This talk follows a minibinder of 94 residues, designed against the endoribonuclease YbeY from the Parcubacteria group. YbeY is best known for its part in maturing ribosomal RNA.

Target, YbeY: MVKVEFTGKRPRGVSPDSVKAWVRRTCREAGERGDLRVDIAVTDDTAIRRLNRTYRGIDRTTDVLSFPYDEGPEFVLTGERGGTRHLGEIVISLPRVKVQARRDGRRVRDEFALMVVHGTLHLLGFDHETESDERRMFSLQQDILMGLGIL
Starting design: MSEEEEEEEQHAAFEVAMALFSRYLAFNVELLREAMRTQPVTEEQIDRFFAAIKKDLEKRVARVGISNEEDREIYRGMRDLIDSARQEMLEKVR

In silico complex, binder last:
Amino acid sequence: MVKVEFTGKRPRGVSPDSVKAWVRRTCREAGERGDLRVDIAVTDDTAIRRLNRTYRGIDRTTDVLSFPYDEGPEFVLTGERGGTRHLGEIVISLPRVKVQARRDGRRVRDEFALMVVHGTLHLLGFDHETESDERRMFSLQQDILMGLGIL
Amino acid sequence: MSEEEEEEEQHAAFEVAMALFSRYLAFNVELLREAMRTQPVTEEQIDRFFAAIKKDLEKRVARVGISNEEDREIYRGMRDLIDSARQEMLEKVR
Repeated sequence: MVKVEFTGKRPRGVSPDSVKAWVRRTCREAGERGDLRVDIAVTDDTAIRRLNRTYRGIDRTTDVLSFPYDEGPEFVLTGERGGTRHLGEIVISLPRVKVQARRDGRRVRDEFALMVVHGTLHLLGFDHETESDERRMFSLQQDILMGLGIL
Repeated sequence: MSEEEEEEEQHAAFEVAMALFSRYLAFNVELLREAMRTQPVTEEQIDRFFAAIKKDLEKRVARVGISNEEDREIYRGMRDLIDSARQEMLEKVR
């Protein structure tokens, strides 16, 4: 149902199955059904700094960037969206995750999961541009993390 | 920020973008292969399918830029890979 592809090094204690479970839970709690795909790139501060400057879609508060896809090439085959929906890509800076986890007294694994959940919600169209949107997104994020045993 | 630091950031972002694109390409080629096993797919559909993939590559490159000749060669290689995959698929419907 959910496929997750990784580029880069996962933090210690983070298995591929864990990441799939976090994305699947996020999609389910957000009301998304069907087969989904998310690509995750774990990188350093150098790459993410340039990407962040160029896109300007994500404030630096979370050190995660989300790049949603428009319609993919499969549209050519059917004339409509079908099959596995590729939500897009999430880019996470591992050094930033480690710094934030240490600062907050949290396991690196838990901080990374927060980034994955947060990034997935952004791919699903949630934002925090208004106070109402922020409350909705934050509430859902909290519920997901609690259900995962992260909070 | 020095020119050297800016070039390093641009190159690092380019590498991430190409790694992500490589996975995007592999995923979509497999999707097309599966579609061809289960339904008729025309040469026109194959051409448009790969045109959309190439358009996606151009968007990624435009977002991060190309800072040096090494990155330009990687970009050209990606275009060649798209064209090679396209030709392979076209040969299967002949």

Every structure here was modelled, and every outcome is a shift in how favorably a structure prediction model rated the interface; nothing was measured in a laboratory.

In the starting model, two binder helices did nearly all the work. Along helix 1, Glu9 formed salt bridges with the target's Arg49 and Arg53, Ala12 and Ala13 lay against the target helix that carries Thr46 to Leu51, and Leu20 touched the target's Ala41 and Glu89. Further along, Arg23 paired with the target's Glu5, and Phe27 covered the target's Arg37 and Thr84. On helix 2, Phe49, Ala52 and Ile53 gathered around the target's Pro73, while Arg60 made a salt bridge with the target's Glu89.

Each step below started from the best design so far, and an edit was carried forward only if the prediction improved.

## Step 1: Q39K

The first edit fell in the loop after helix 1, where a neutral polar side chain became a positively charged one. Predicted affinity was essentially unchanged, so the starting design stayed in place. Gln39 had made only slight contact with the target's Leu77; Lys39 formed a hydrogen bond to that residue's backbone. One extra polar contact at this spot was probably too little to matter.

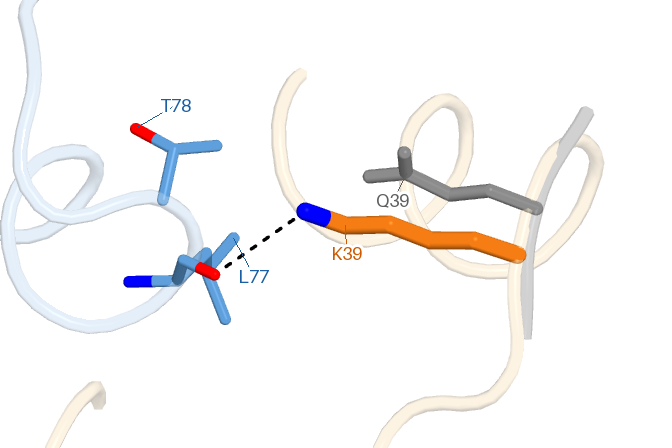
Q39K, with the old side chain in gray, the new one in orange and the target's Leu77 and Thr78 in blue. In every panel, a dashed line is a polar contact in that particular model; the text follows the consensus of the predictions, so the two can differ.

## Step 2: R23E

This edit reversed the charge in the middle of helix 1. The predicted effect was close to nil, and the edit was not kept. Arg23 had formed a salt bridge with the target's Glu5, along with hydrogen bonds to the backbone of Phe6 and to Thr7. Glu23 sat near Glu5, a like charge, but gained a salt bridge with the target's Arg37. A plausible reading is that one attraction was traded for another.

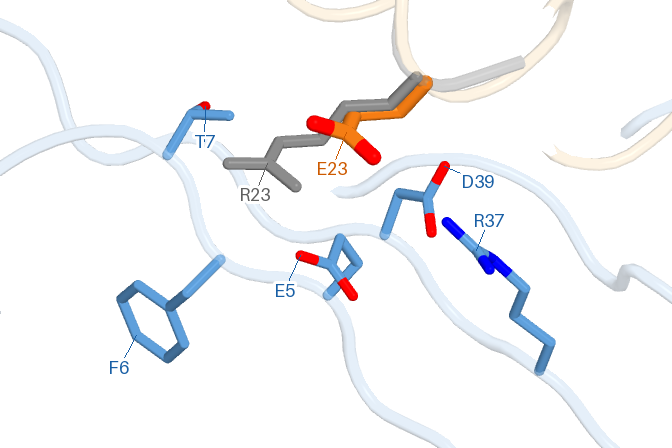
R23E, shown with the target's Glu5, Phe6, Thr7, Arg37 and Asp39.

## Step 3: V16A

Here a helix 1 side chain was trimmed from valine to alanine. It made a far poorer predicted binder, and Val16 stayed. Val16 had lightly touched the target's Ala41, Thr43, Ala47 and Leu51, a mostly nonpolar patch. With alanine, the model no longer placed the binder with confidence, so there are no new contacts to compare. The likely reason is lost nonpolar bulk.

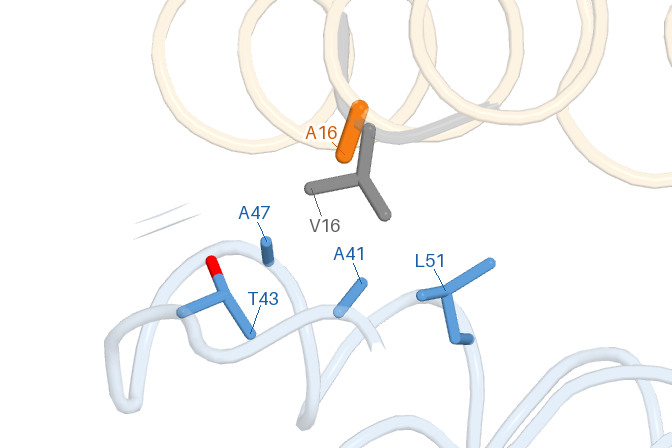
V16A, laid onto the earlier design's pose, with the target's Ala41, Thr43, Ala47 and Leu51.

## Step 4: F49M

On helix 2, an aromatic ring was exchanged for a flexible, still nonpolar chain. The modelled interaction came out about as strong as before, and Phe49 was retained. Phe49 had rested against the target's Pro73 and Leu77; Met49 kept Pro73 and let go of Leu77. Since both side chains are large and nonpolar, either may serve here.

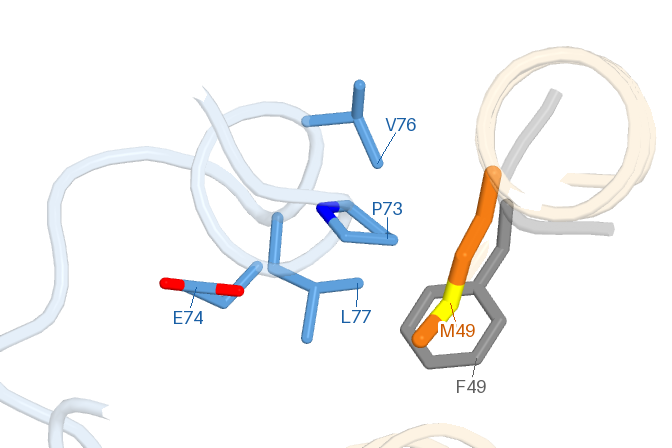
F49M, with the target's Pro73, Glu74, Val76 and Leu77.

## Step 5: A19G

The next edit removed the small side chain at position 19 of helix 1. This was a better predicted binder, and it became the best design so far. Ala19 had only grazed the target's Thr7, and Gly19 had no steady contact at all. Elsewhere, Val16 now met the target's Leu51, Arg23 reached Asp39, and Gln39 hydrogen-bonded to the backbone of Gly79, while Leu32 lost Leu77. Perhaps the smaller residue let its neighbors settle closer, but the contacts do not prove it.

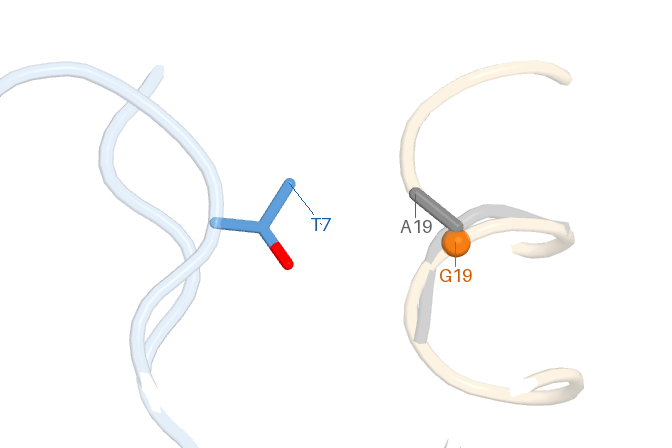
A19G, beside the target's Thr7.

## Step 6: L20Y + R23Q

Two helix 1 edits came together: a larger, aromatic side chain at position 20 and an uncharged one at position 23. Predicted affinity fell sharply, so neither was kept. Leu20 had lain against the target's Ala41 and Glu89. Arg23 had held its salt bridge with Glu5, although it also sat near the like charge of Arg37. The variant had no reliable modelled placement. Tyrosine's bulk or the lost charge could be to blame, and this pair cannot separate them.

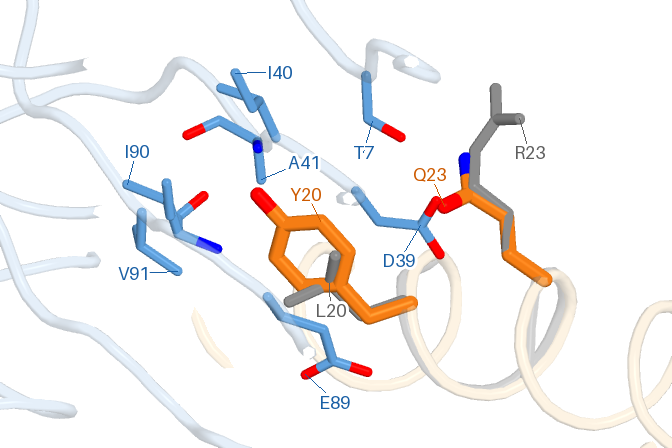
L20Y + R23Q, laid onto the earlier design's pose, with target residues including Thr7, Asp39, Ala41 and Glu89.

## Step 7: A12G

At position 12 of helix 1, alanine became glycine. The predicted effect was strongly negative, and Ala12 remained. Its small side chain had sat against the target's Ala47. Without it, the model gave no trustworthy pose. The loss of that one nonpolar contact is a possible cause, though a modest one for so large a drop.

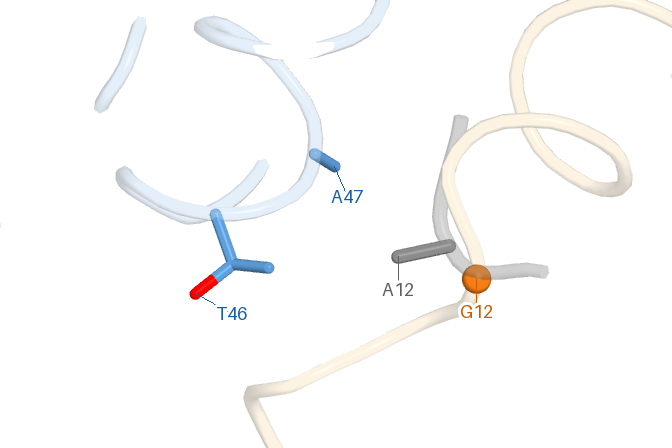
A12G, with the target's Thr46 and Ala47.

## Step 8: A12L

The same position was then tried with a much larger nonpolar side chain. The result was again a far poorer predicted binder, and alanine stayed. Leu12 touched the target's Thr46 instead of Ala47. Gln10 gained a hydrogen bond to Arg50, but Gln39 lost its bond to the backbone of Gly79. Leucine was probably too big for the space, which suggests that alanine's size suits this spot.

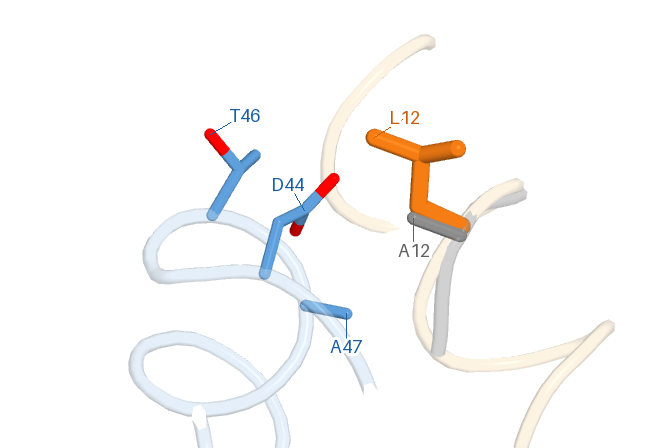
A12L, with the target's Asp44, Thr46 and Ala47.

## Step 9: E9P + Q39L

This pair put a proline into helix 1 and a nonpolar side chain into the loop. The modelled interaction became far weaker, and both edits were dropped. Glu9 had formed salt bridges with the target's Arg49 and Arg53, and Gln39 had hydrogen-bonded to the backbone of Gly79. No confident placement came back. Proline removes a negative charge that faced arginines and tends to disrupt helices, so it is a natural suspect, but Q39L was never tested alone.

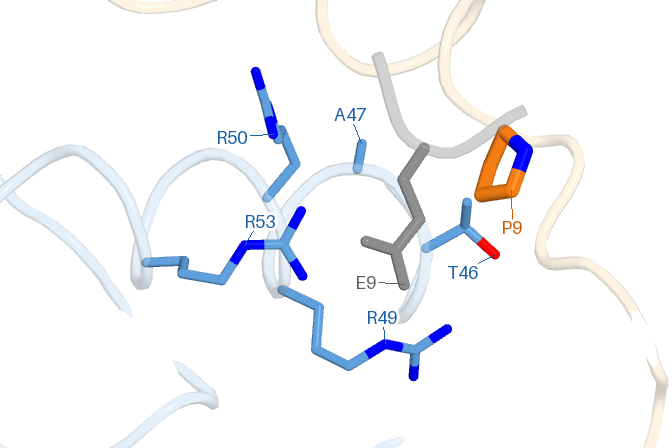
E9P, from the paired variant laid onto the earlier design's pose, with the target's Thr46, Ala47, Arg49, Arg50 and Arg53.

## Step 10: R23L

Position 23 came up again, this time with leucine. Predicted affinity rose, and R23L joined A19G in the best design so far. Arg23 had paired with Glu5 but sat close to the target's Arg37. Leu23 still touched Glu5 and Asp39, and its backbone hydrogen-bonded to Arg37. An uncharged side chain may suit a site with both charges nearby, since arginine meets a like charge in Arg37 and glutamate meets one in Glu5.

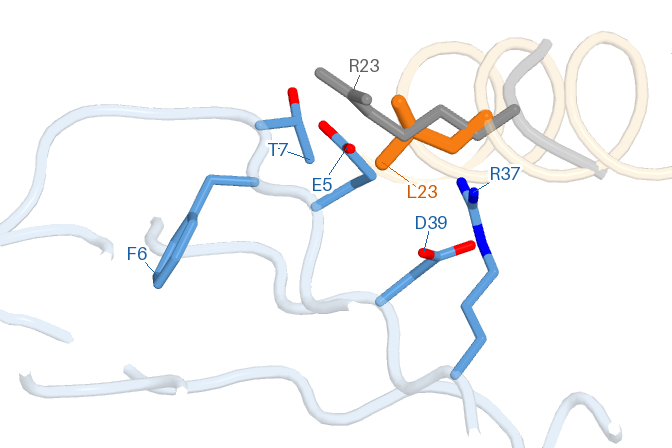
R23L, with the target's Glu5, Phe6, Thr7, Arg37 and Asp39.

## Step 11: R63A

On helix 2, a long charged side chain was cut back to alanine. That gave a better predicted binder, and the edit was carried forward. Both Arg63 and Ala63 touched the target's Tyr55. Other contacts shifted both ways: Gln39 regained its hydrogen bond to the backbone of Gly79, while Glu9 lost its salt bridge with Arg49. Arginine's length and charge were evidently not needed here, but the contacts do not explain the gain itself.

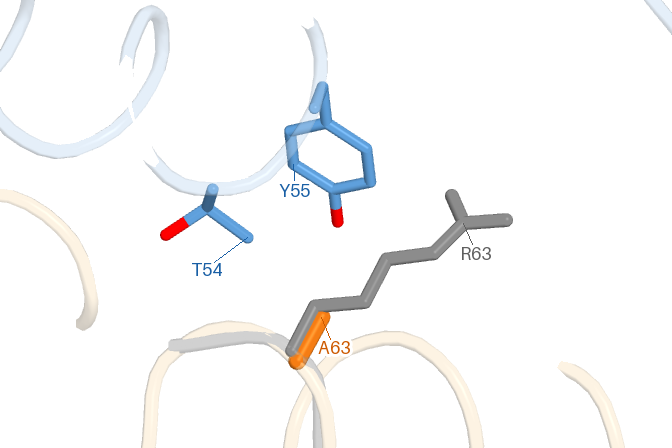
R63A, with the target's Thr54 and Tyr55.

## Step 12: R60Q

Also on helix 2, this edit swapped a positive charge for a neutral polar group. Predicted affinity dropped steeply, and Arg60 was kept. Arg60 had formed a salt bridge with the target's Glu89. Gln60 instead hydrogen-bonded to Tyr55 and touched Phe67. These new contacts apparently did not make up for the lost charge pairing.

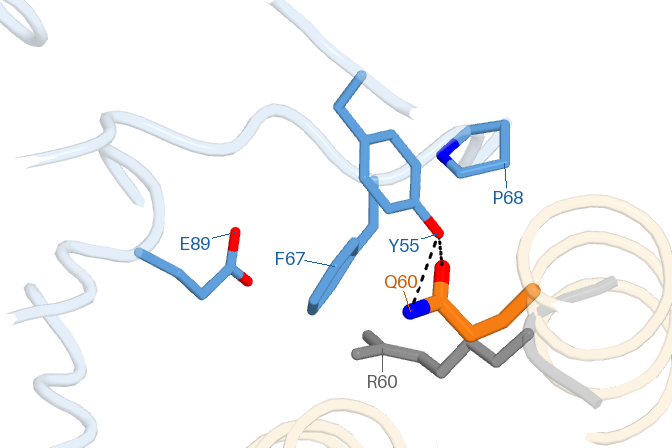
R60Q, with the target's Tyr55, Phe67, Pro68 and Glu89.

## Step 13: F27M

This helix 1 edit replaced an aromatic ring with methionine. It was a poorer predicted binder, so Phe27 stayed. The ring had touched the target's Arg37, Thr84 and His86; Met27 kept Arg37 and His86 but lost Thr84. Unlike position 49, this one seems to favor the broad, flat face of an aromatic ring.

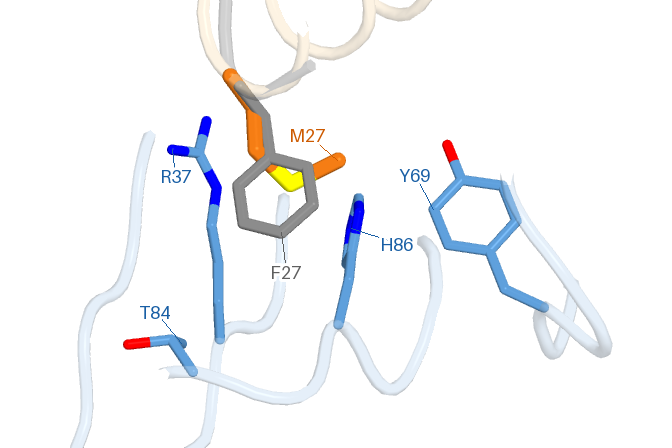
F27M, with the target's Arg37, Tyr69, Thr84 and His86.

## Step 14: A52F + A62S

Two helix 2 edits arrived together, a large aromatic side chain at position 52 and a small polar one at position 62. The modelled interaction got stronger, and both were carried forward. Ala52 had touched only the target's Pro73; Phe52 reached Glu71, Gly72, Pro73 and Phe75. Neither Ala62 nor Ser62 made steady contact. The wider nonpolar cover from Phe52 is the likelier source, but the two were not tested apart.

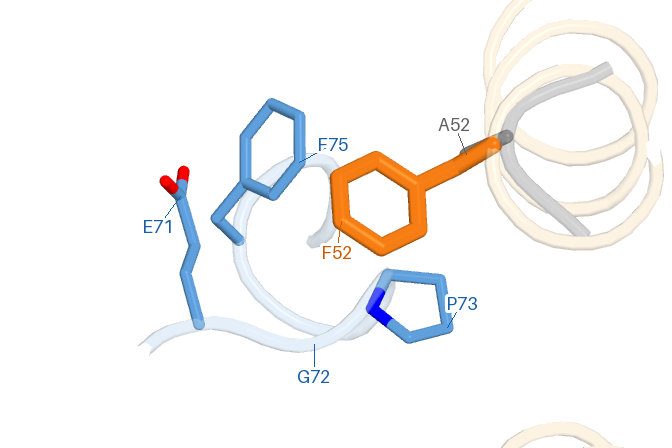
A52F, from the paired variant, with the target's Glu71, Gly72, Pro73 and Phe75.

## Step 15: A17E

Helix 1 next received a negative charge at position 17. The prediction hardly moved, and Ala17 was kept. Ala17 had no steady contact, whereas Glu17 touched the target's Leu51 and Tyr55 and hydrogen-bonded to Tyr55. It also came near Glu89, a like charge, which may have cancelled the benefit.

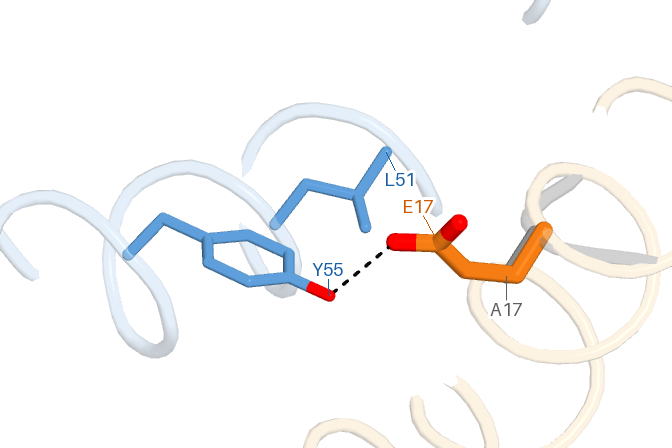
A17E, with the target's Leu51 and Tyr55.

## Step 16: E8R

Near the start of helix 1, a negative side chain became a positive one. Predicted affinity stayed level, and the edit was not adopted. Glu8 had only brushed the target's Thr46, while Arg8 formed a hydrogen bond to it. At this lightly used position, that bond seems to have counted for little.

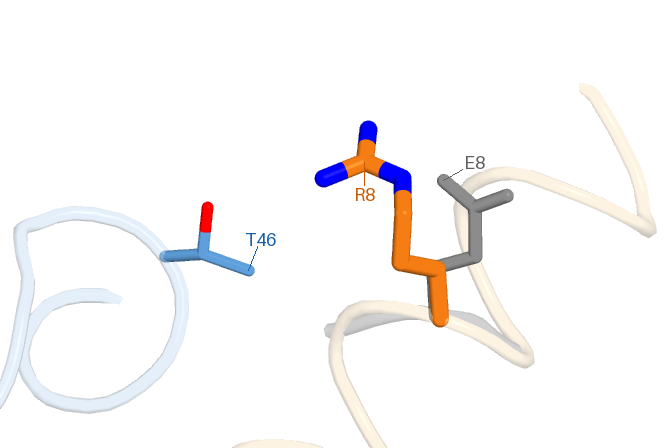
E8R, beside the target's Thr46.

## Where the design ended

The overall best was the design from step 14, carrying A19G, R23L, R63A, A52F and A62S. It was a far better predicted binder than the starting design, with a confidently modelled interface.

Final design: MSEEEEEEEQHAAFEVAMGLFSLYLAFNVELLREAMRTQPVTEEQIDRFFAFIKKDLEKRVSAVGISNEEDREIYRGMRDLIDSARQEMLEKVR

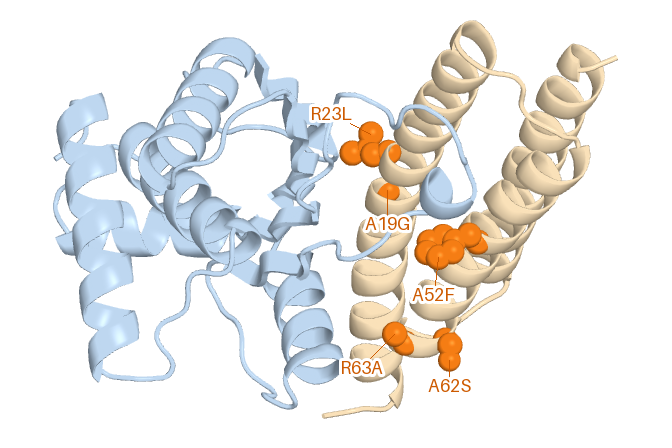
The final complex, with the target in pale blue, the binder in pale orange and the side chains that differ from the start as orange spheres.

## What this target wants from a binder

The predictions favor a helix 1 that fits closely against the target. Position 12 wants alanine, as both smaller and larger side chains did badly. Position 16 needs more nonpolar bulk than alanine offers, and position 27 prefers an aromatic ring to methionine. Position 19 did better with glycine. At position 23, leucine beat arginine, and glutamate brought no gain over it.

On helix 2, Arg60 should keep its positive charge opposite the target's Glu89. Position 63 needs no long charged side chain. Around the target's Pro73, nonpolar side chains suit: phenylalanine or methionine at 49, and probably phenylalanine at 52, though that gain was shared with A62S.

Glutamate at position 9 fits the target's arginines, and proline there is best avoided, with the caveat that it was tested only alongside Q39L. Tyrosine at position 20 is doubtful for a similar reason. Single new polar contacts at positions 8, 17 and 39 did not improve the prediction, so effort is better spent on close nonpolar fit and well-matched charges.